The target was a TriTu family immunity protein from Betaproteobacteria: MRLTESEPSANPSARLDVDAPTAMGRITVWESGDYDAEAIDLQTERSLYTDRGTLREGEEMSKKFSPFFEALGVA

The starting binder was an antibody Fv: VH: QVQLKQSGPGLVQPSQSLSITCTVSGFELNEVSTHWVRQSPGKGLEWLGVIAAKGVTEYNTPFTSRLSINKDNSKSQVFFKMNSLQSNDTAIYYCARKEEPLGSYLAYWGQGTLVTVSA VL: DILLTQSPVILSVSPGERVSFSCRASQSISNELHWYQQRTNGSPRLLIKYASRLEDGIPSRFSGSGSGTDFTLSINSVESEDIADYYCQQSKSNSFTFGAGTKLELK

The predicted pose of the binder on its target:
Amino acid sequence: MRLTESEPSANPSARLDVDAPTAMGRITVWESGDYDAEAIDLQTERSLYTDRGTLREGEEMSKKFSPFFEALGVA
Amino acid sequence: QVQLKQSGPGLVQPSQSLSITCTVSGFELNEVSTHWVRQSPGKGLEWLGVIAAKGVTEYNTPFTSRLSINKDNSKSQVFFKMNSLQSNDTAIYYCARKEEPLGSYLAYWGQGTLVTVSA
Amino acid sequence: DILLTQSPVILSVSPGERVSFSCRASQSISNELHWYQQRTNGSPRLLIKYASRLEDGIPSRFSGSGSGTDFTLSINSVESEDIADYYCQQSKSNSFTFGAGTKLELK
């Protein structure tokens, strides 16, 4: 897994890139609470998972993104 | 800079085959998929199929029996072939690609190839 | 296949007016809806991705909204360069489909 943070701005973000043997995925979360999560199959490039929205205050990210990691076969 | 350039327009007789070459620059074909879309007066924009970076192909169901997409990564070329053309296959044919592997939208498009099937 | 229905077929507005384009999906597609502009003799140009994300280089007068089945593209102050056809595309299915388009013209 590789974590990357954006440069300072009005709404900075953090990005997690996940590489699995047959899939890849990315989660991006902004300071505003907006998020984007996507995963694809590396052979076919078909979508395995997609979700976008805004995190609610107090929402636990590990629970929120459990389906993303399951789609990649790493959870 | 990303560019996709298509071979020129074509006149095709009924039941014959169509071949279009999409030559790319500014990226490598083994890094991202290449999609094909056509635009006709009768059906508008139609997704035809894709060749993945790793070479796996997928075709839209109506075209599976007559569409073939191949590529040569070293020449930066994607080859589109469709057999058994009829008059309703008259359209502008485009090659296109996603902005990145994870995107689900087509950010870069070729200039289009007008294909006319004579009546 | 997921059907996308765009309405109206033609929009006629005066320069500077706000205009809205409608795209309705035959089933929920969450936010997997993208908008394109196509000028005469041009290729499609990506405007909005994932219902509301503006593509880099697109003027801020363009915006998108919606989720589920009902989606809207808006131009808050139409300019003459906005004369074009506008298409929605869904990616909920890996077999992409497009709407039939809405033509924008100026009065």
């Amino acid at each position: 897994m590789r974590l990357t943070e954006s440069e300072p701005s009005a709404n900075p973000s953090a990005r997690l890139d996940v590489d699995a043997p047959t899939a890849m995925g990315r989660i991006t979360v902004w300071e505003s609470g907006d998020y984007d999560a996507e995963a694809i199959d590396l052979q076919t490039e078909r979508s395995l998972y997609t979700d976008r929205g805004t995190l609610r205050e107090g929402e636990e990210m590990s629970k929120k993104f459990s389906p993303f990691f399951e789609a990649l076969g790493v959870a | 800079q990303v560019q996709l350039k298509q071979s020129g327009p074509g006149l095709v007789q009924p039941s014959q085959s169509l071949s279009i070459t999409c030559t790319v620059s500014g990226f490598e074909l083994n890094e991202v998929s290449t999609h094909w879309v056509r635009q006709s007066p009768g059906k508008g924009l139609e997704w035809l199929g894709v060749i993945a970076a790793k070479g796996v192909t997928e075709y839209n169901t109506p075209f599976t029996s007559r569409l073939s997409i191949n590529k040569d990564n070293s020449k930066s070329q994607v080859f589109f072939k469709m057999n058994s053309l009829q008059s309703n296959d008259t359209a502008i044919y485009y090659c296109a690609r996603k902005e990145e592997p994870l995107g689900s939208y087509l950010a870069y498009w070729g200039q289009g190839t007008l294909v006319t099937v004579s009546a | 296949d997921i059907l996308l229905t765009q309405s109206p077929v033609i929009l006629s507005v005066s320069p500077g007016e706000r205009v809205s384009f409608s795209c309705r999906a035959s089933q929920s597609i969450s936010n997997e809806l993208h908008w394109y502009q196509q000028r005469t003799n041009g290729s499609p140009r990506l405007l909005i991705k994932y219902a509301s994300r503006l593509e880099d280089g697109i003027p801020s007068r363009f915006s998108g909204s919606g989720s589920g089945t009902d989606f809207t593209l808006s131009i808050n102050s139409v300019e003459s360069e906005d004369i074009a056809d506008y298409y929605c595309q869904q990616s909920k299915s890996n077999s992409f489909t497009f709407g039939a388009g809405t033509k924008l013209e100026l009065k």

The site comprised target strands bearing M24, R26, D36, E38, I40 and R52, together with a loop running from L42 to S47. CDR-H1 and CDR-H2 met the loop, CDR-H3 reached both loop and strands, and VL made contacts around target D36, R46 and R52. Binder residues are marked VH or VL and numbered sequentially along each chain. All structures and binding effects described here were predicted by computation, not measured in a laboratory.

Each mutant was made from the best design so far, called the parent. According to the prediction, the VH A52->D mutant bound the target less well than the starting design. The alanine, in CDR-H2, had rested against target E45, whereas the mutant could not be placed reliably. A carboxylate beside that glutamate would probably be repelled.

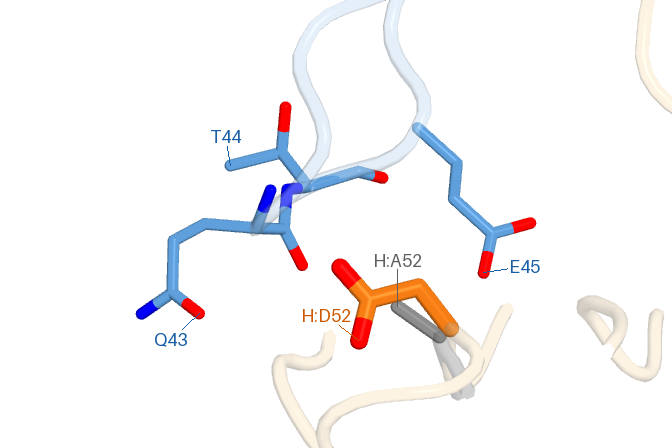
VH A52->D laid onto the parent's pose near target Q43, T44 and E45, with the old side chain gray, the new one orange and target residues blue. Throughout, dashed lines are the polar contacts of just the one model drawn; the discussion ignores those that don't recur across predictions.

With VH L102->V, computed binding came out weaker than for the parent. This CDR-H3 leucine had lain across target M24, R26, E38, A39 and I40. The mutant's pose was uncertain, but valine is a carbon shorter and plausibly covered less of this patch of nonpolar side chains and aliphatic stems.

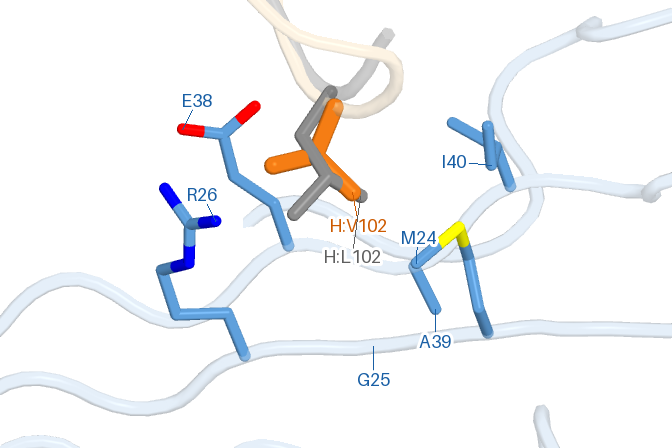
VH L102->V with target M24, G25, R26, E38, A39 and I40.

When introduced together, VH A52->T/VH E100->D improved predicted binding. Threonine kept the contact with target E45, added packing against T44 and hydrogen-bonded to the backbone of Q43. In CDR-H3, the shorter aspartate preserved the salt bridge to target R26. A small hydroxyl-bearing side chain seemed to suit the loop, although neither replacement was tested alone. This mutant became the parent.

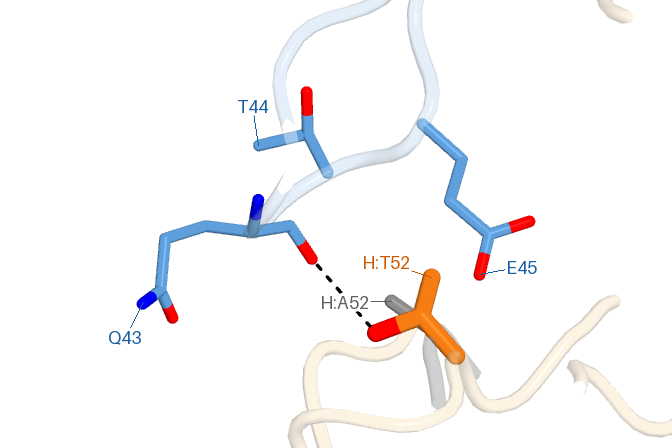
VH A52->T with target Q43, T44 and E45.

Edited by VL Y50->Q, the binder was expected to bind about as strongly as before. The CDR-L2 tyrosine had leaned on target R52, while glutamine only grazed D36, E38 and R52. Elsewhere, VH T52 gained packing against target Q43, but VH A53 lost its backbone hydrogen bond to target E45 and VH V56 its contact with target T44. The ring appeared dispensable in this setting, but with nothing gained, the parent was kept.

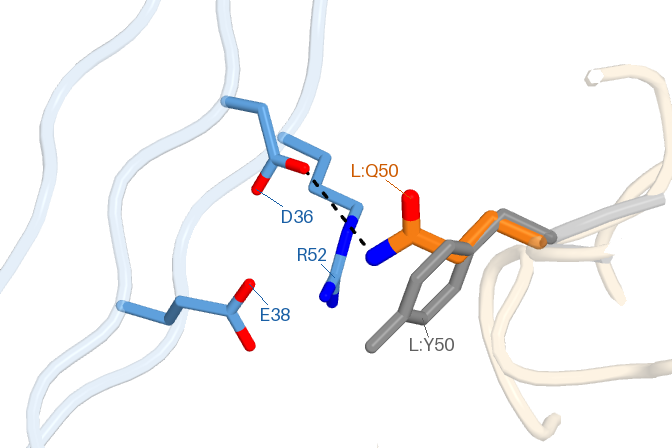
VL Y50->Q with target D36, E38 and R52.

Carrying VH A53->N/VH K54->M, the modelled complex appeared far less stable than the parent's. In CDR-H2, the alanine's backbone had bonded to target E45 and the lysine had lain against target Q43. No dependable pose emerged to show which replacement did the harm, though a larger residue at VH 53 might have disturbed that close backbone approach.

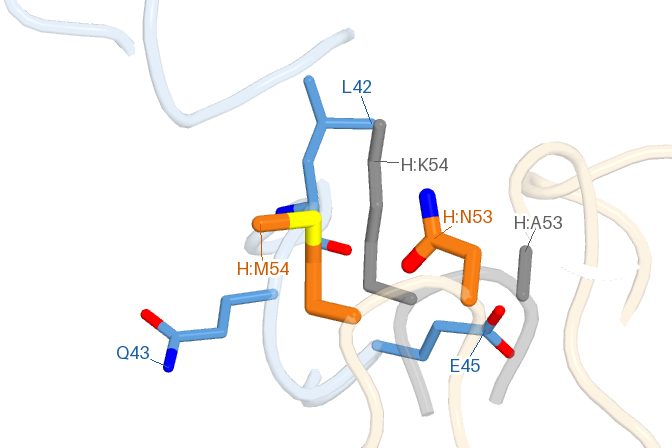
VH A53->N/VH K54->M with target L42, Q43 and E45.

With VH T52->I/VL N31->F, the binder was predicted to grip the target far worse. Isoleucine lacks the hydroxyl available to threonine for bonding to the target Q43 backbone, and phenylalanine put a large ring where the CDR-L1 asparagine had touched target R52. Either could have been responsible, and the mutant's own contacts remained unresolved.

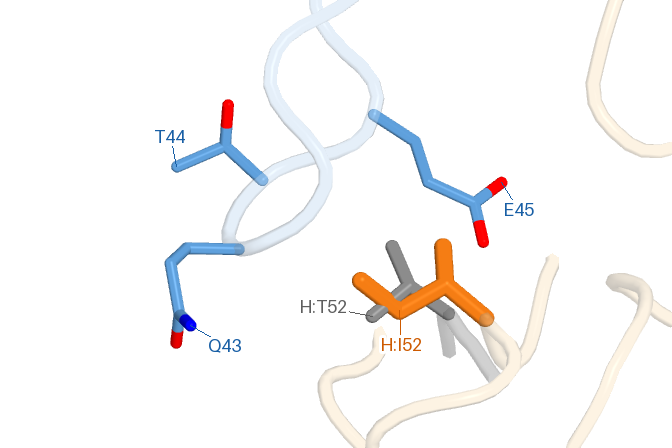
VH T52->I with target Q43, T44 and E45.

According to the prediction, the VH L102->A mutant bound far worse than the parent. Leucine had covered target M24, R26, E38 and I40, and with only a methyl group there, the binder had no well-defined placement. Together with the valine result, this suggested that the patch needed a hydrophobic side chain with leucine's reach.

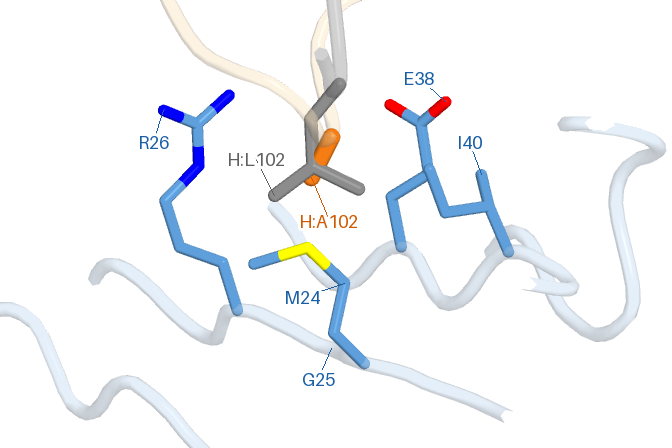
VH L102->A with target M24, G25, R26, E38 and I40.

With VH T52->N/VL Y50->I, predicted binding came out much weaker. The threonine had fitted against target Q43, T44 and E45, and the tyrosine against target R52; no trustworthy structure showed what replaced these contacts. Asparagine is polar but shaped differently from threonine, and isoleucine branches close to the backbone, so either might have fitted poorly.

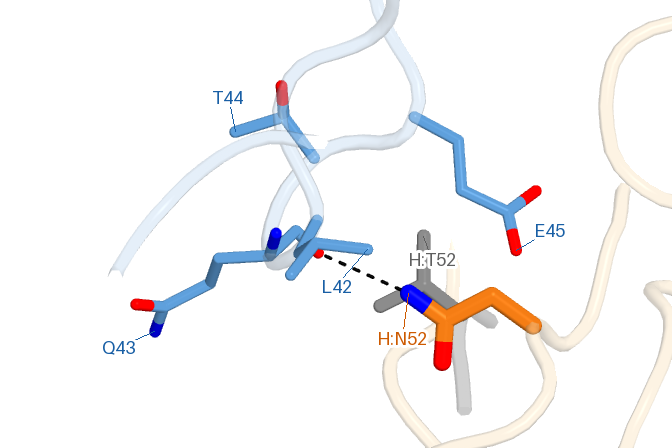
VH T52->N with target L42, Q43, T44 and E45.

When introduced into the parent, VH S33->N/VH D100->Y impaired computed binding. The CDR-H1 serine had hydrogen-bonded to target E45, and the aspartate had paired with target R26. The new arrangement was uncertain, but neutral tyrosine could not form that salt bridge, and asparagine may have crowded the glutamate.

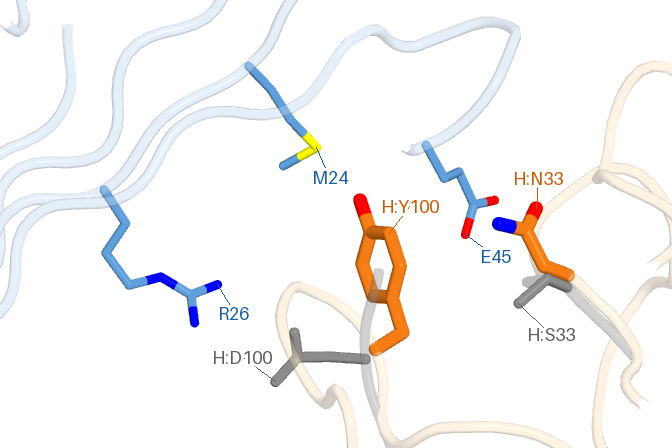
VH S33->N/VH D100->Y laid onto the parent's pose near target M24, R26 and E45.

Edited by VH E58->R/VH P101->L, the binder was expected to bind about as strongly as the parent. The CDR-H2 glutamate's salt bridge to target R46 gave way to an arginine that packed against R46 despite their like charges and hydrogen-bonded to the target T44 backbone. Leucine settled against target M24, which proline had only brushed, and the VH G103 backbone gained a hydrogen bond to target E38. Gains and losses may have cancelled, and neither replacement was carried forward.

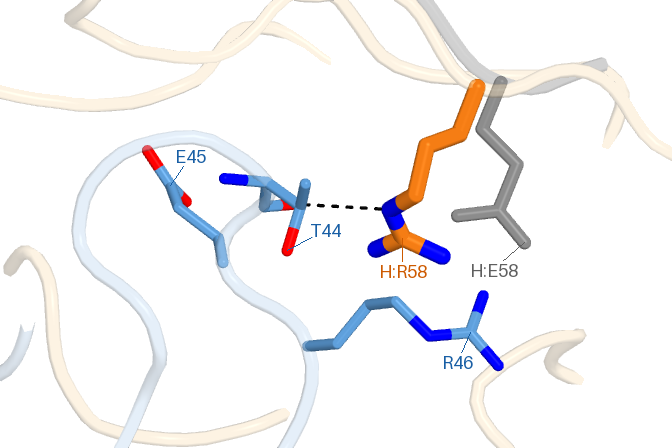
VH E58->R with target T44, E45 and R46.

Carrying VH E28->P/VH S33->G, the modelled complex appeared more stable than the parent's. VH 28, in CDR-H1, had no lasting contact with the target before or after. At VH 33, glycine bonded to target E45 through its backbone, replacing the serine's hydrogen bond. Glycine may have made room for the glutamate, or proline may have stiffened the CDR. Both were carried forward.

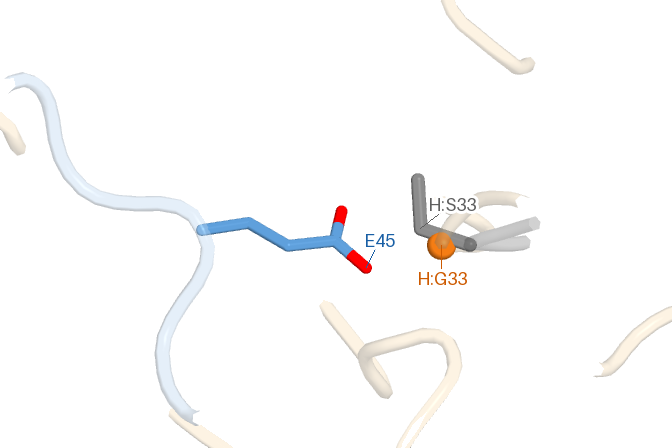
VH S33->G with target E45.

With VH G33->L/VH V56->D, the binder's predicted grip was far worse. Leucine added bulk where glycine had bonded to target E45, and aspartate put a charge where the CDR-H2 valine had rested on target Q43. The mutant could not be positioned with confidence, leaving both crowding and the cost of burying a charge as possible causes.

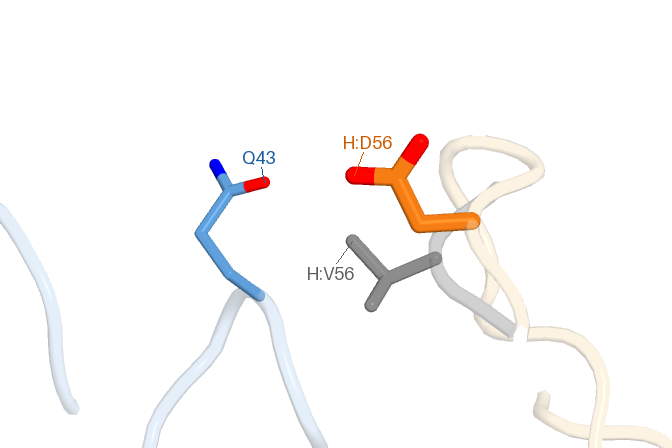
VH V56->D laid onto the parent's pose near target Q43.

According to the prediction, the single VH G33->L mutant bound far worse than the parent. Leucine was therefore sufficient for a large loss, and the effect of aspartate at VH 56 remained unknown. The pose was again unsettled, but a large side chain probably kept target E45 away from the CDR-H1 backbone.

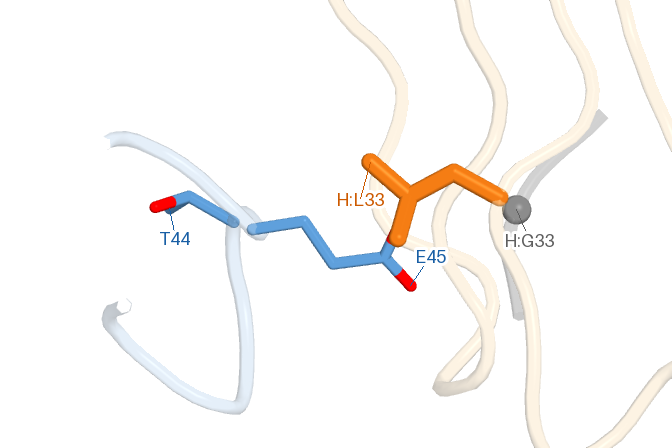
VH G33->L laid onto the parent's pose near target T44 and E45.

With VH G103->A/VL N94->D, computed binding came out much stronger. In CDR-L3, aspartate kept the packing against target R46 and made a hydrogen bond to the S47 backbone, seen in the starting design but absent from the parent. Alanine lightly touched target R26, where glycine had made no steady contact. A negative charge near the arginine may have helped, as may a less flexible CDR-H3, but their shares could not be separated. This mutant became the parent.

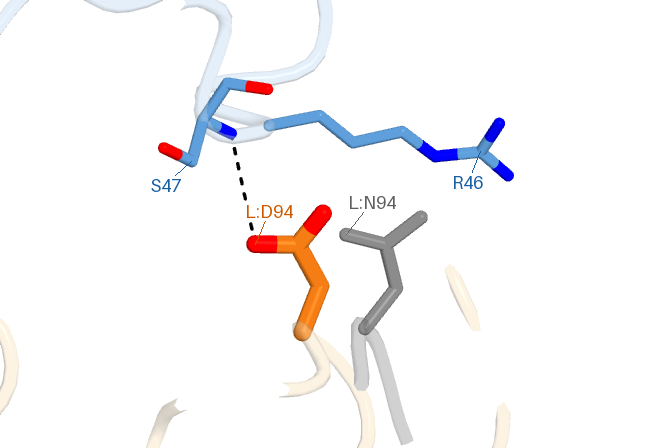
VL N94->D with target R46 and S47.

When introduced into this binder, VH A103->H/VL E32->R impaired predicted binding. The CDR-L1 glutamate had formed a salt bridge with target R52; arginine instead paired with target D36, packed against E38 and hydrogen-bonded to T50. Histidine only skimmed target R26 and E38. Meanwhile, VL Y50 left target R52 for a hydrogen bond to E38, and VH D100 lost its salt bridge to target R26. The new contacts apparently did not repay those lost at the two target arginines.

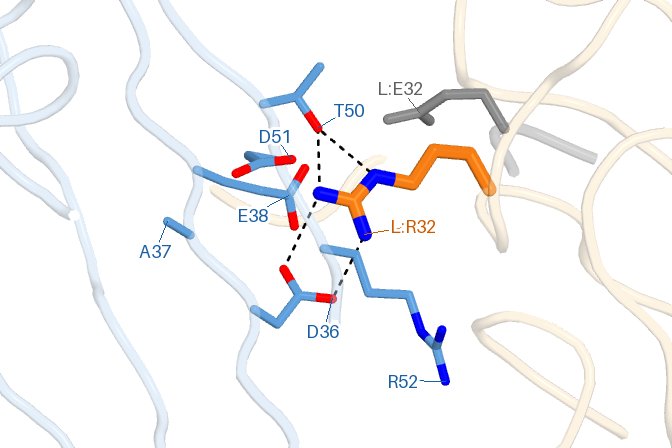
VL E32->R with target D36, A37, E38, T50, D51 and R52.

Edited by VL N31->T, the binder was expected to bind more strongly. Asparagine and threonine both made only glancing contact with target R52, so the contacts did not explain the gain. The replacement was kept.

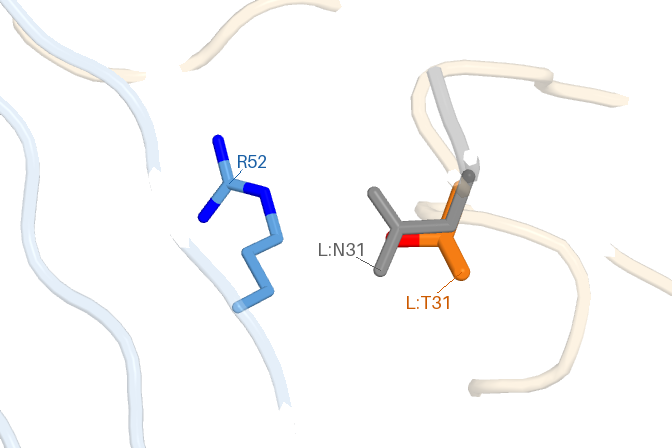
VL N31->T with target R52.

Carrying VH A103->W/VL T31->N, the modelled complex appeared far less stable than the parent's. Tryptophan pressed against target D36 and E38, whereas alanine had just reached R26, and the restored asparagine packed against target R52. VL E32 gained a hydrogen bond to target T50 but lay close to the like-charged E38. Covering carboxylates with a bulky ring may have been costly, although undoing the favorable threonine probably contributed too.

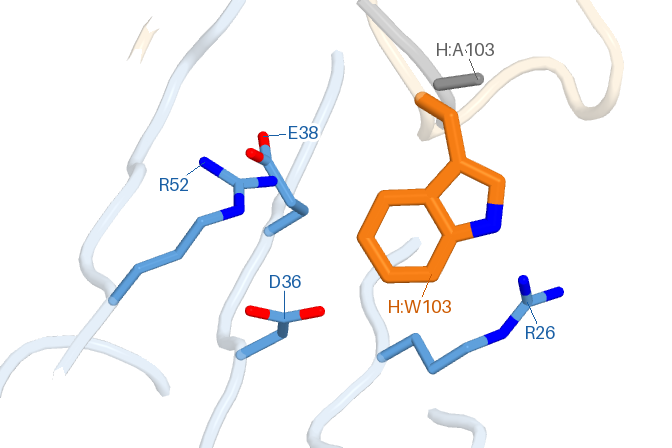
VH A103->W with target R26, D36, E38 and R52.

The best design, predicted to bind far better than the start, carried VH E28->P/VH S33->G/VH A52->T/VH E100->D/VH G103->A/VL N31->T/VL N94->D: VH: QVQLKQSGPGLVQPSQSLSITCTVSGFPLNEVGTHWVRQSPGKGLEWLGVITAKGVTEYNTPFTSRLSINKDNSKSQVFFKMNSLQSNDTAIYYCARKEDPLASYLAYWGQGTLVTVSA VL: DILLTQSPVILSVSPGERVSFSCRASQSISTELHWYQQRTNGSPRLLIKYASRLEDGIPSRFSGSGSGTDFTLSINSVESEDIADYYCQQSKSDSFTFGAGTKLELK

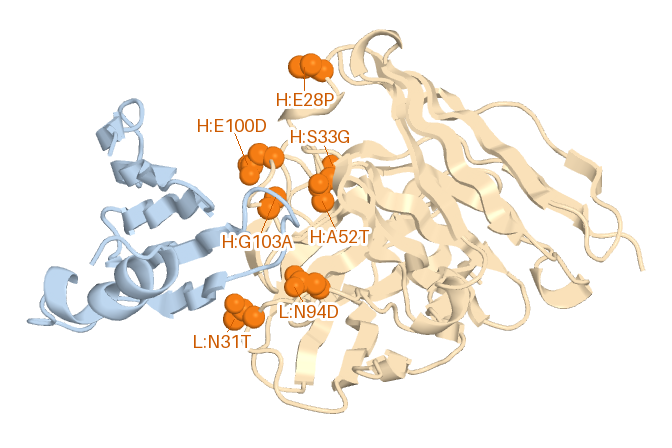
The whole final complex, with the target pale blue, the binder pale orange and side chains that differ from the start as orange spheres.

Against this target, the predictions favored a hydrophobic anchor flanked by complementary charges. VH L102 covered the patch around target M24 and I40, while VH D100 paired with target R26, VL E32 with target R52, and VL R53 with target D36. Along the target loop, they favored small residues that allowed backbone hydrogen bonds: glycine at VH 33, threonine at VH 52 and alanine at VH 53, with aspartate at VL 94 beside target R46. Threonine was preferred at VL 31, whereas VH P28 and VH A103, like the other retained replacements, were supported only as members of pairs. VL Y50 and VH E58 could each be exchanged in one mutant without net loss. The clearest things to avoid were shortening VH L102, adding bulk at VH 33 and placing an acid at VH 52. Paired replacements also argued against large rings at VH 103 and against giving up the salt bridges to target R26 and R52.